# Designing a minibinder against the autoproteolytic subunit of DNA polymerase V

The site on the autoproteolytic subunit of bacterial translesion DNA polymerase V posed a problem of mixed chemistry. Its strands presented valine, methionine and aromatic side chains, while the neighbouring loops carried charges and exposed backbone. A binder had to cover a greasy surface without stranding the polar groups beside it.

Target sequence: MIPAGIGRVPAGFPSPSQDYSDTKIDLTQMLIRDELSTFIVRVSGDSMEGAGIYDGDELIVDRSINPRDGHVVVAVVDGEMTVKRLRMTSSGVVLQAENAEYPDVEVAELSDLMVWGVATTCLHHL

Starting minibinder, 85 residues: SMRLKELARLGKKLRDGEASDEEVERIIELLEQLTEEYVEATGDPDLKRLLRLVRKFKKKKVKSRQTLFPMVDLFFDGVKYVANQ

Predicted starting complex, target first:
Amino acid sequence: MIPAGIGRVPAGFPSPSQDYSDTKIDLTQMLIRDELSTFIVRVSGDSMEGAGIYDGDELIVDRSINPRDGHVVVAVVDGEMTVKRLRMTSSGVVLQAENAEYPDVEVAELSDLMVWGVATTCLHHL
Amino acid sequence: SMRLKELARLGKKLRDGEASDEEVERIIELLEQLTEEYVEATGDPDLKRLLRLVRKFKKKKVKSRQTLFPMVDLFFDGVKYVANQ
């Protein structure tokens, strides 16, 4: 178990065994605010390299966060999952890649687009 | 309904990485059926958008489990929303 593993009960149940793992990093508590709303997705492709998000990275996604301008979001576009930067301006809402070779995606103009959650942490494997 | 409970149960298995290929196909079938029925009953624009996304997903040669679960999750969001109107 990653956090020394002993006595950890996800989904908001307090764990008394935290005391036994004081010398170890508890990644769940550091990274996950609410297990019911938090998910891990694997990044595929290079559209977000300008944000330091690379193919094979993992994102921690929190569905309890209301998406705002500047957030990295996970959305479903044309039946596929995608990761983009949310831009909210007076002219509209777009999903922007952090790679100049990828076009912006207009949220209001595309009937086949839904935002699923906000990415809060990128786990980059060396 | 029985199909809603089945989709919720299978959706949890999908999230936990425990769904079989057969269960994935059942999820896709249930998701389309139930989304279509809620669209017909409510006219909800987010559910209409979801139905189109599900149909595009069904046309993919490779059906990513990582894409499928968000759509299940969005479906239940839509159901909760229309139930509270």

All structures and binding changes came from computational modelling of the interfaces, not from measurement.

The starting design engaged the target mainly through its third and fourth helices and the loop between them. Each variant was made from the running best and compared with it.

1. Mutating binder Lys60 to Gln, Gln66 to Tyr and Phe69 to Tyr had a large negative predicted effect. Lys60 had formed a salt bridge with target Glu80 and a hydrogen bond to the backbone of target Asp78, whereas glutamine only grazed that loop. Tyr66 lost the hydrogen bond to the backbone of target Arg42, and Tyr69 kept target Trp116 but left Phe39. The salt bridge from binder Asp73 to target Arg63 also disappeared. No single mutation could be blamed.

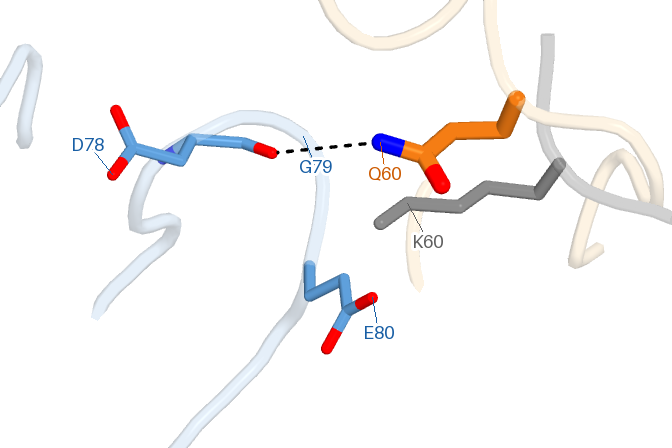
Lys60 to Gln beside target Asp78, Gly79 and Glu80, with the old side chain gray, the new one orange and target residues blue. In every panel, a dashed line is a polar contact in that particular model; the text goes by what most predictions agree on, which may be fewer bonds.

2. With Lys56 mutated to Gly, the binder was predicted to bind far more weakly. The lysine had paired with target Asp78 and Asp112, and without it the binder could not be placed reliably. Removing a positive charge between these carboxylates probably mattered, although glycine may also have destabilized the third helix.

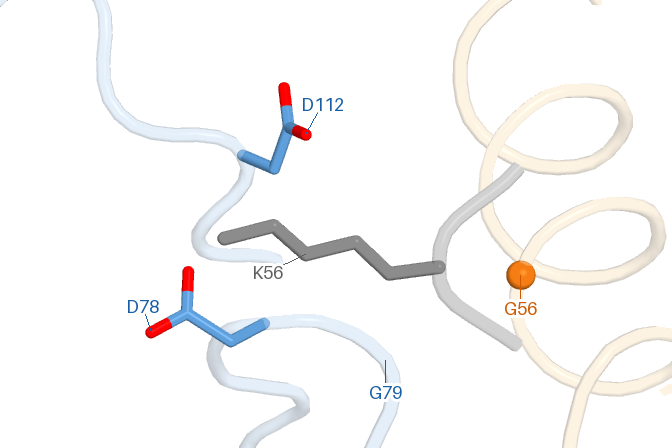
Lys56 to Gly, with target Asp78, Gly79 and Asp112.

3. The Pro70 to Ile variant was predicted to bind far more tightly and became the running best. Proline had touched only Trp116 on the target, while isoleucine also reached Val76 and Met81. It plausibly filled this hydrophobic patch better, and it restored a backbone NH to the fourth helix. Elsewhere, binder Asp44 and Asp46 engaged target Arg8, while binder Arg15 and Thr67 stopped resting against target Phe39 and Met81, respectively.

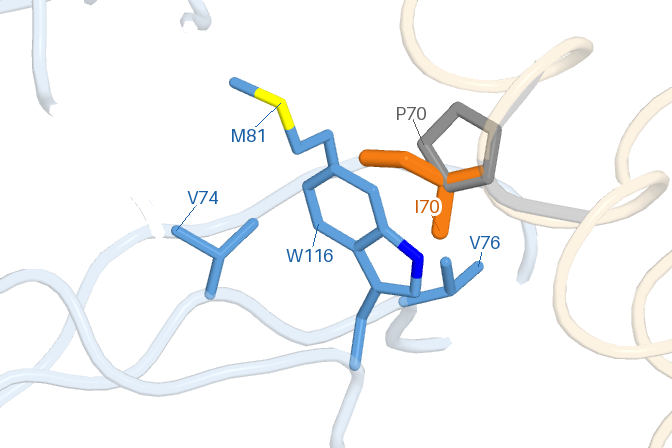
Pro70 to Ile in superposition, near target Val74, Val76, Met81 and Trp116.

4. For Arg49 to Tyr, Gln66 to Val and Ile70 to Val together, the predicted effect was strongly negative. The binder shifted: Tyr49 exchanged target Leu113 for Ala11, and Val66 left target Val41 and Arg42 for Leu27 and Met30. The shorter Val70 no longer reached target Val76, and binder Thr67 lost its hydrogen bond to the backbone of target Met81. The new nonpolar contacts apparently could not replace the old arrangement.

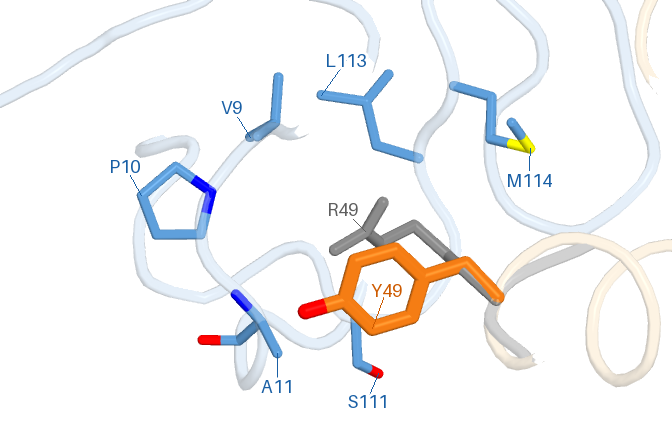
Arg49 to Tyr in superposition, near target Ala11, Ser111, Leu113 and Met114.

5. Changing Lys60 to Phe gave a binder predicted to bind much more weakly. No dependable bound arrangement emerged, so only the old contacts offered a clue. A phenyl ring could supply neither the charge for target Glu80 nor the hydrogen bond to the backbone of target Asp78, which suggested that this acidic loop favored the lysine's ammonium group.

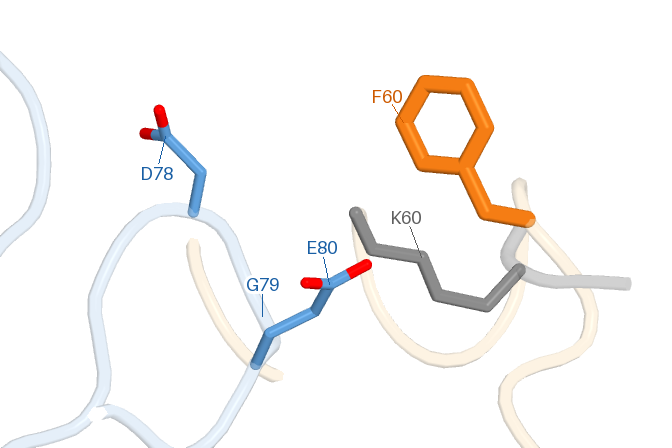
Lys60 to Phe in superposition, beside target Asp78, Gly79 and Glu80.

6. Arg49 to Lys left predicted binding essentially unchanged and was not kept. Arginine had lain against target Leu113 and Met114. Lysine stayed on that methionine and hydrogen-bonded to the leucine's backbone, so either long, basic side chain seemed adequate.

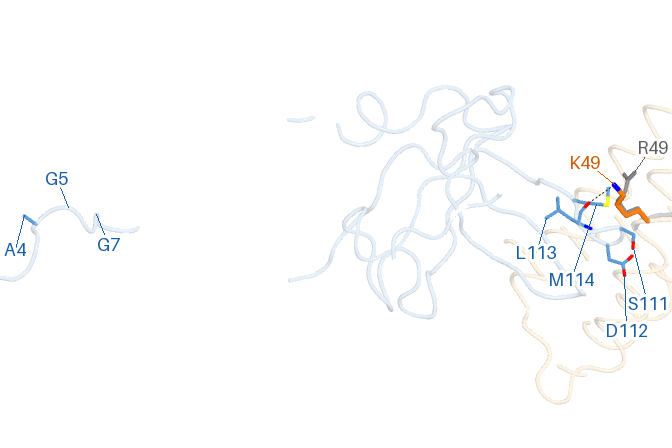
Arg49 to Lys, with target residues including Asp112, Leu113 and Met114.

7. The predicted effect of Ile70 to Tyr was large and negative. Tyrosine retained target Val76, Met81 and Trp116 and even added Val74, but binder Gln66 lost its hold on target Val41 and Arg42, including the backbone hydrogen bond. The bulky ring may have gained its extra reach by displacing the neighbouring helical turn from the target.

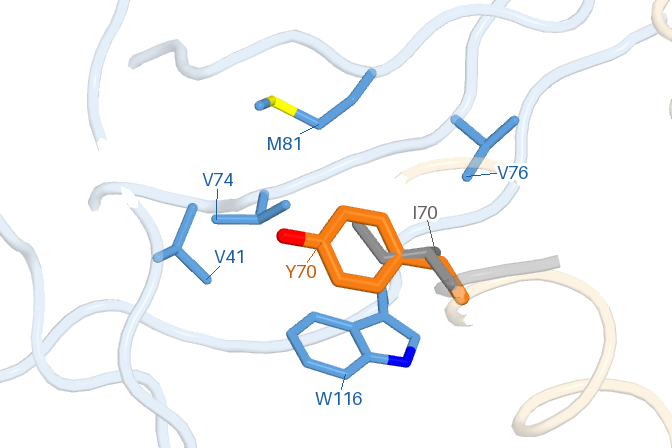
Ile70 to Tyr among target Val41, Val74, Val76, Met81 and Trp116.

8. The Gln66 to Trp variant was predicted to bind more weakly. The indole settled against target Phe39 and Val41 but gave up target Arg42 and its backbone hydrogen bond. Binder Asp46 also lost its bond to the backbone of target Arg8. Added aromatic surface appeared to be a poor exchange for a well-placed amide.

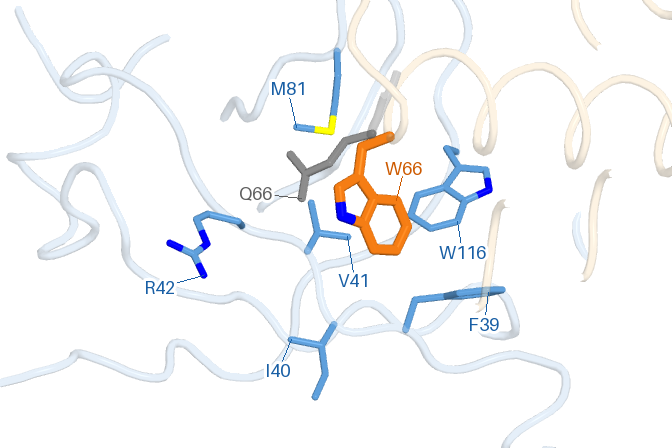
Gln66 to Trp, with target residues including Phe39, Val41 and Arg42.

9. Combining Thr67 to Asn, Phe69 to Tyr and Asp77 to Ile had a strongly negative predicted effect. In the running best, Thr67 had hydrogen-bonded to the backbone of target Met81, Phe69 had lain against target Phe39 and Trp116, and Asp77 had paired with target Arg63. The variant's placement was too uncertain to show what survived, although isoleucine could not have kept the salt bridge. The individual costs remained unresolved.

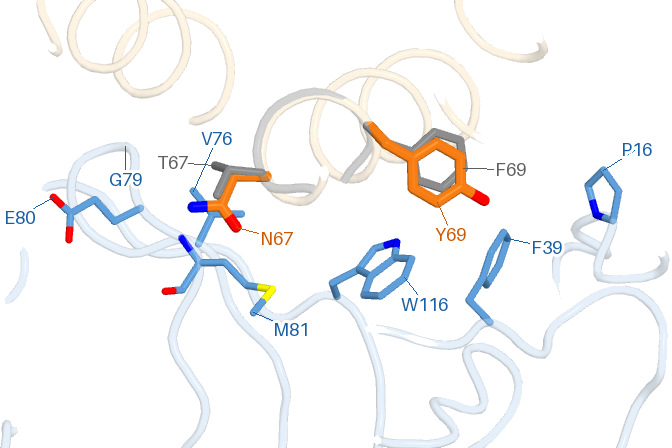
Thr67 to Asn and Phe69 to Tyr in superposition, near target Phe39, Glu80, Met81 and Trp116.

10. With Phe69 mutated to Thr, the design was predicted to bind more weakly. Threonine made no lasting contact with the target, probably because it was too short to reach Phe39 and Trp116 there. Binder Arg15 returned to target Phe39, but this apparently did not make up for the missing aromatic ring.

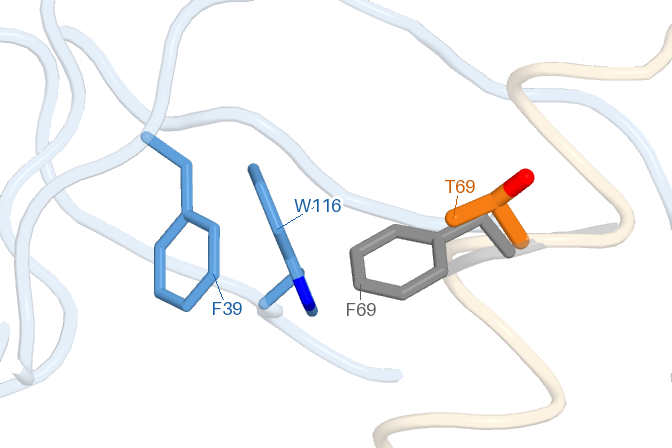
Phe69 to Thr beside target Phe39 and Trp116.

11. Arg52 to Ala made no appreciable difference to predicted binding, and the running best stood. The arginine's salt bridge to target Asp112 vanished, and alanine scarcely reached that residue. The bridge may have been redundant, since binder Lys56 also paired with the same aspartate.

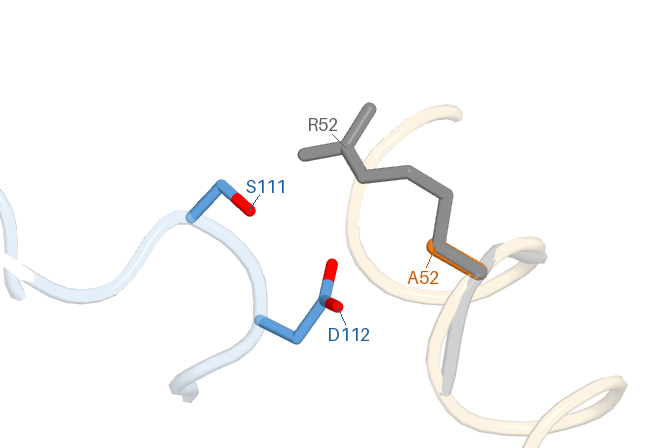
Arg52 to Ala beside target Ser111 and Asp112.

12. A variant carrying Arg15 to Lys, Gln66 to Arg and Asp77 to Leu was predicted to bind far more weakly. Its position on the target could not be established. Arg15 had made no persistent contact in the running best, so the likelier causes were disturbing the hydrogen bond from Gln66 to target Arg42 or removing the charge opposite target Arg63. Neither was isolated here.

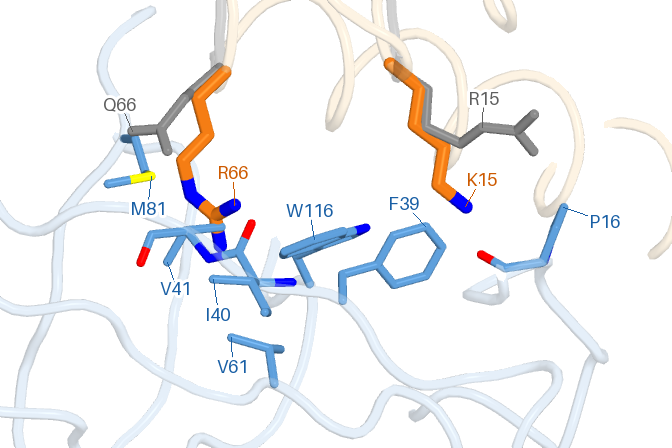
Gln66 to Arg and Arg15 to Lys in superposition, near target Phe39, Val41, Met81 and Trp116.

13. After mutation of Leu53 to Val, predicted binding was about the same, and leucine stayed. Valine kept target Val76 and Asp112 but no longer reached Val77, Asp78 or Met114. Binder Arg52 released target Asp112 as binder Arg49 moved against it. The leucine's broader packing thus seemed to contribute little.

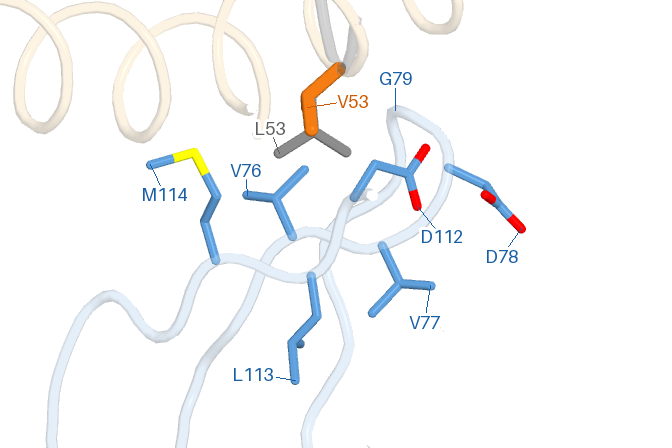
Leu53 to Val, with target residues including Val76, Asp78, Asp112 and Met114.

14. The predicted effect of Ile70 to Leu was neutral, so isoleucine was retained. Leucine covered the same target residues, Val76, Met81 and Trp116, while binder Asp44 and Asp46 lost their contacts with target Arg8. That suggested the earlier gain from replacing proline owed more to local fit than to those distant contacts.

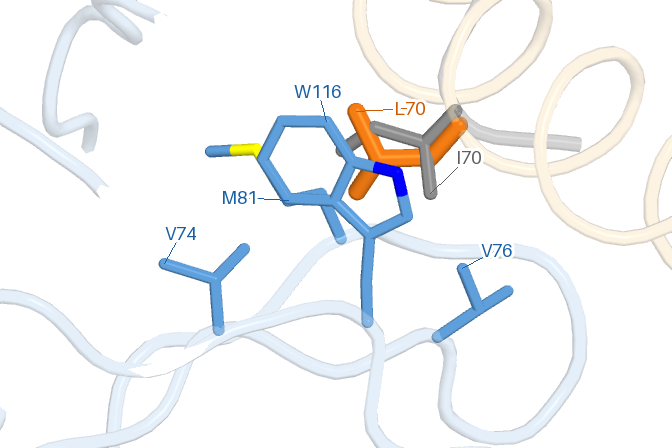
Ile70 to Leu among target Val74, Val76, Met81 and Trp116.

15. Phe57 to Lys had a negative predicted effect. Phenylalanine had only brushed target Gly79, whereas lysine rested against it and gained a salt bridge to target Glu80. However, the binder shifted and lost contacts with target Arg8. Similar losses had been tolerated in the previous variant, so the contacts did not explain the result well. The ring may have helped support the binder's own fold or orientation.

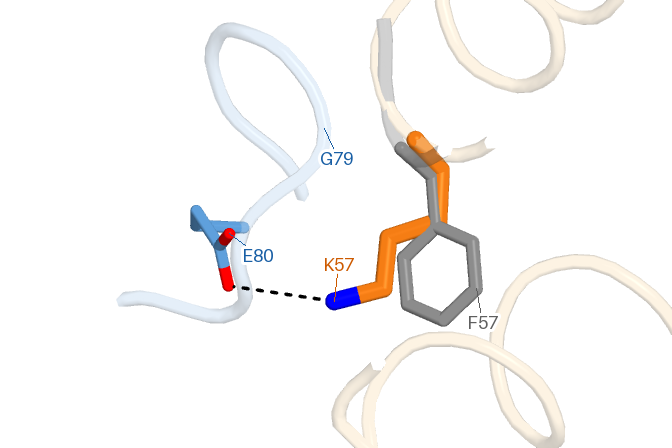
Phe57 to Lys beside target Gly79 and Glu80.

16. With Leu53 to Asn, Lys61 to Pro and Val62 to Glu, the variant was predicted to bind more tightly and became the running best. Asn53 remained against target Val76 and Asp112 and added hydrogen bonds to the target backbone at Asp78, Gly79 and Asp112. An amide satisfying exposed loop backbone offered a plausible explanation. Binder positions 61 and 62 had no persistent target contact before or after, but their mutations could have altered the loop's shape or charge, so the gain belonged to the combination.

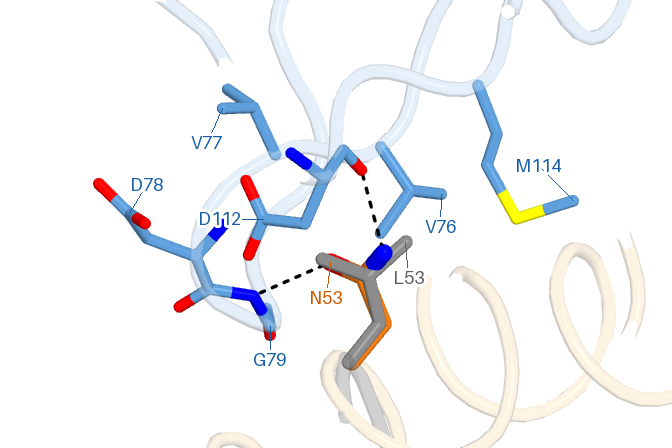
Leu53 to Asn in superposition, near target Val76, Asp78, Gly79 and Asp112.

Variant 16 was the best design overall, carrying Pro70 to Ile together with Leu53 to Asn, Lys61 to Pro and Val62 to Glu. It was predicted to bind far more tightly than the starting design, and its interface was modelled with confidence.

Final sequence: SMRLKELARLGKKLRDGEASDEEVERIIELLEQLTEEYVEATGDPDLKRLLRNVRKFKKKPEKSRQTLFIMVDLFFDGVKYVANQ

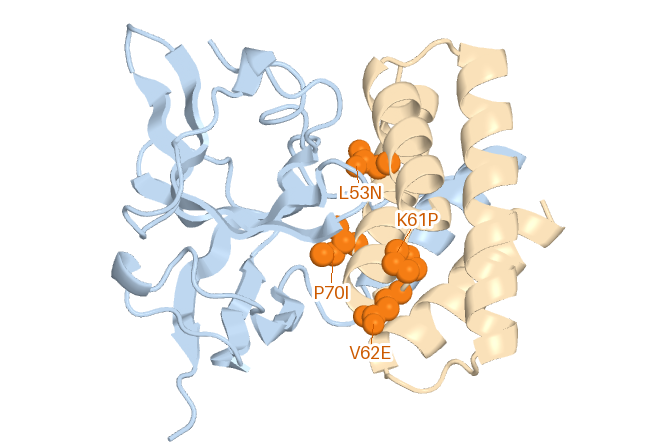
The final complex, with the target pale blue, the binder pale orange and side chains that differ from the start as orange spheres.

Over the target's strands, the predictions favored hydrophobic side chains of matching size. Binder position 70 did best with isoleucine or leucine against target Val76, Met81 and Trp116, and position 69 with phenylalanine against target Phe39 and Trp116. Binder Leu50, Met71 and Leu74 completed this surface but were never varied.

Around that core, they favored complementary charges and hydrogen bonds to the target backbone: binder Lys56 and Lys60 facing target Asp78, Glu80 and Asp112, and binder Gln66 reaching target Arg42. Binder Asn53, Thr67 and Asp77, the last paired with target Arg33 and Arg63 in the final model, fitted the same pattern, though their support came only from combined mutations. Binder positions 49 and 52 tolerated lysine and alanine, respectively.

The predictions argued against proline or tyrosine at binder position 70, threonine at 69, lysine at 57, removing the lysines at 56 and 60, and trading the amide at 66 for bulk. An extra contact was not enough when it came at the expense of those already seating the binder.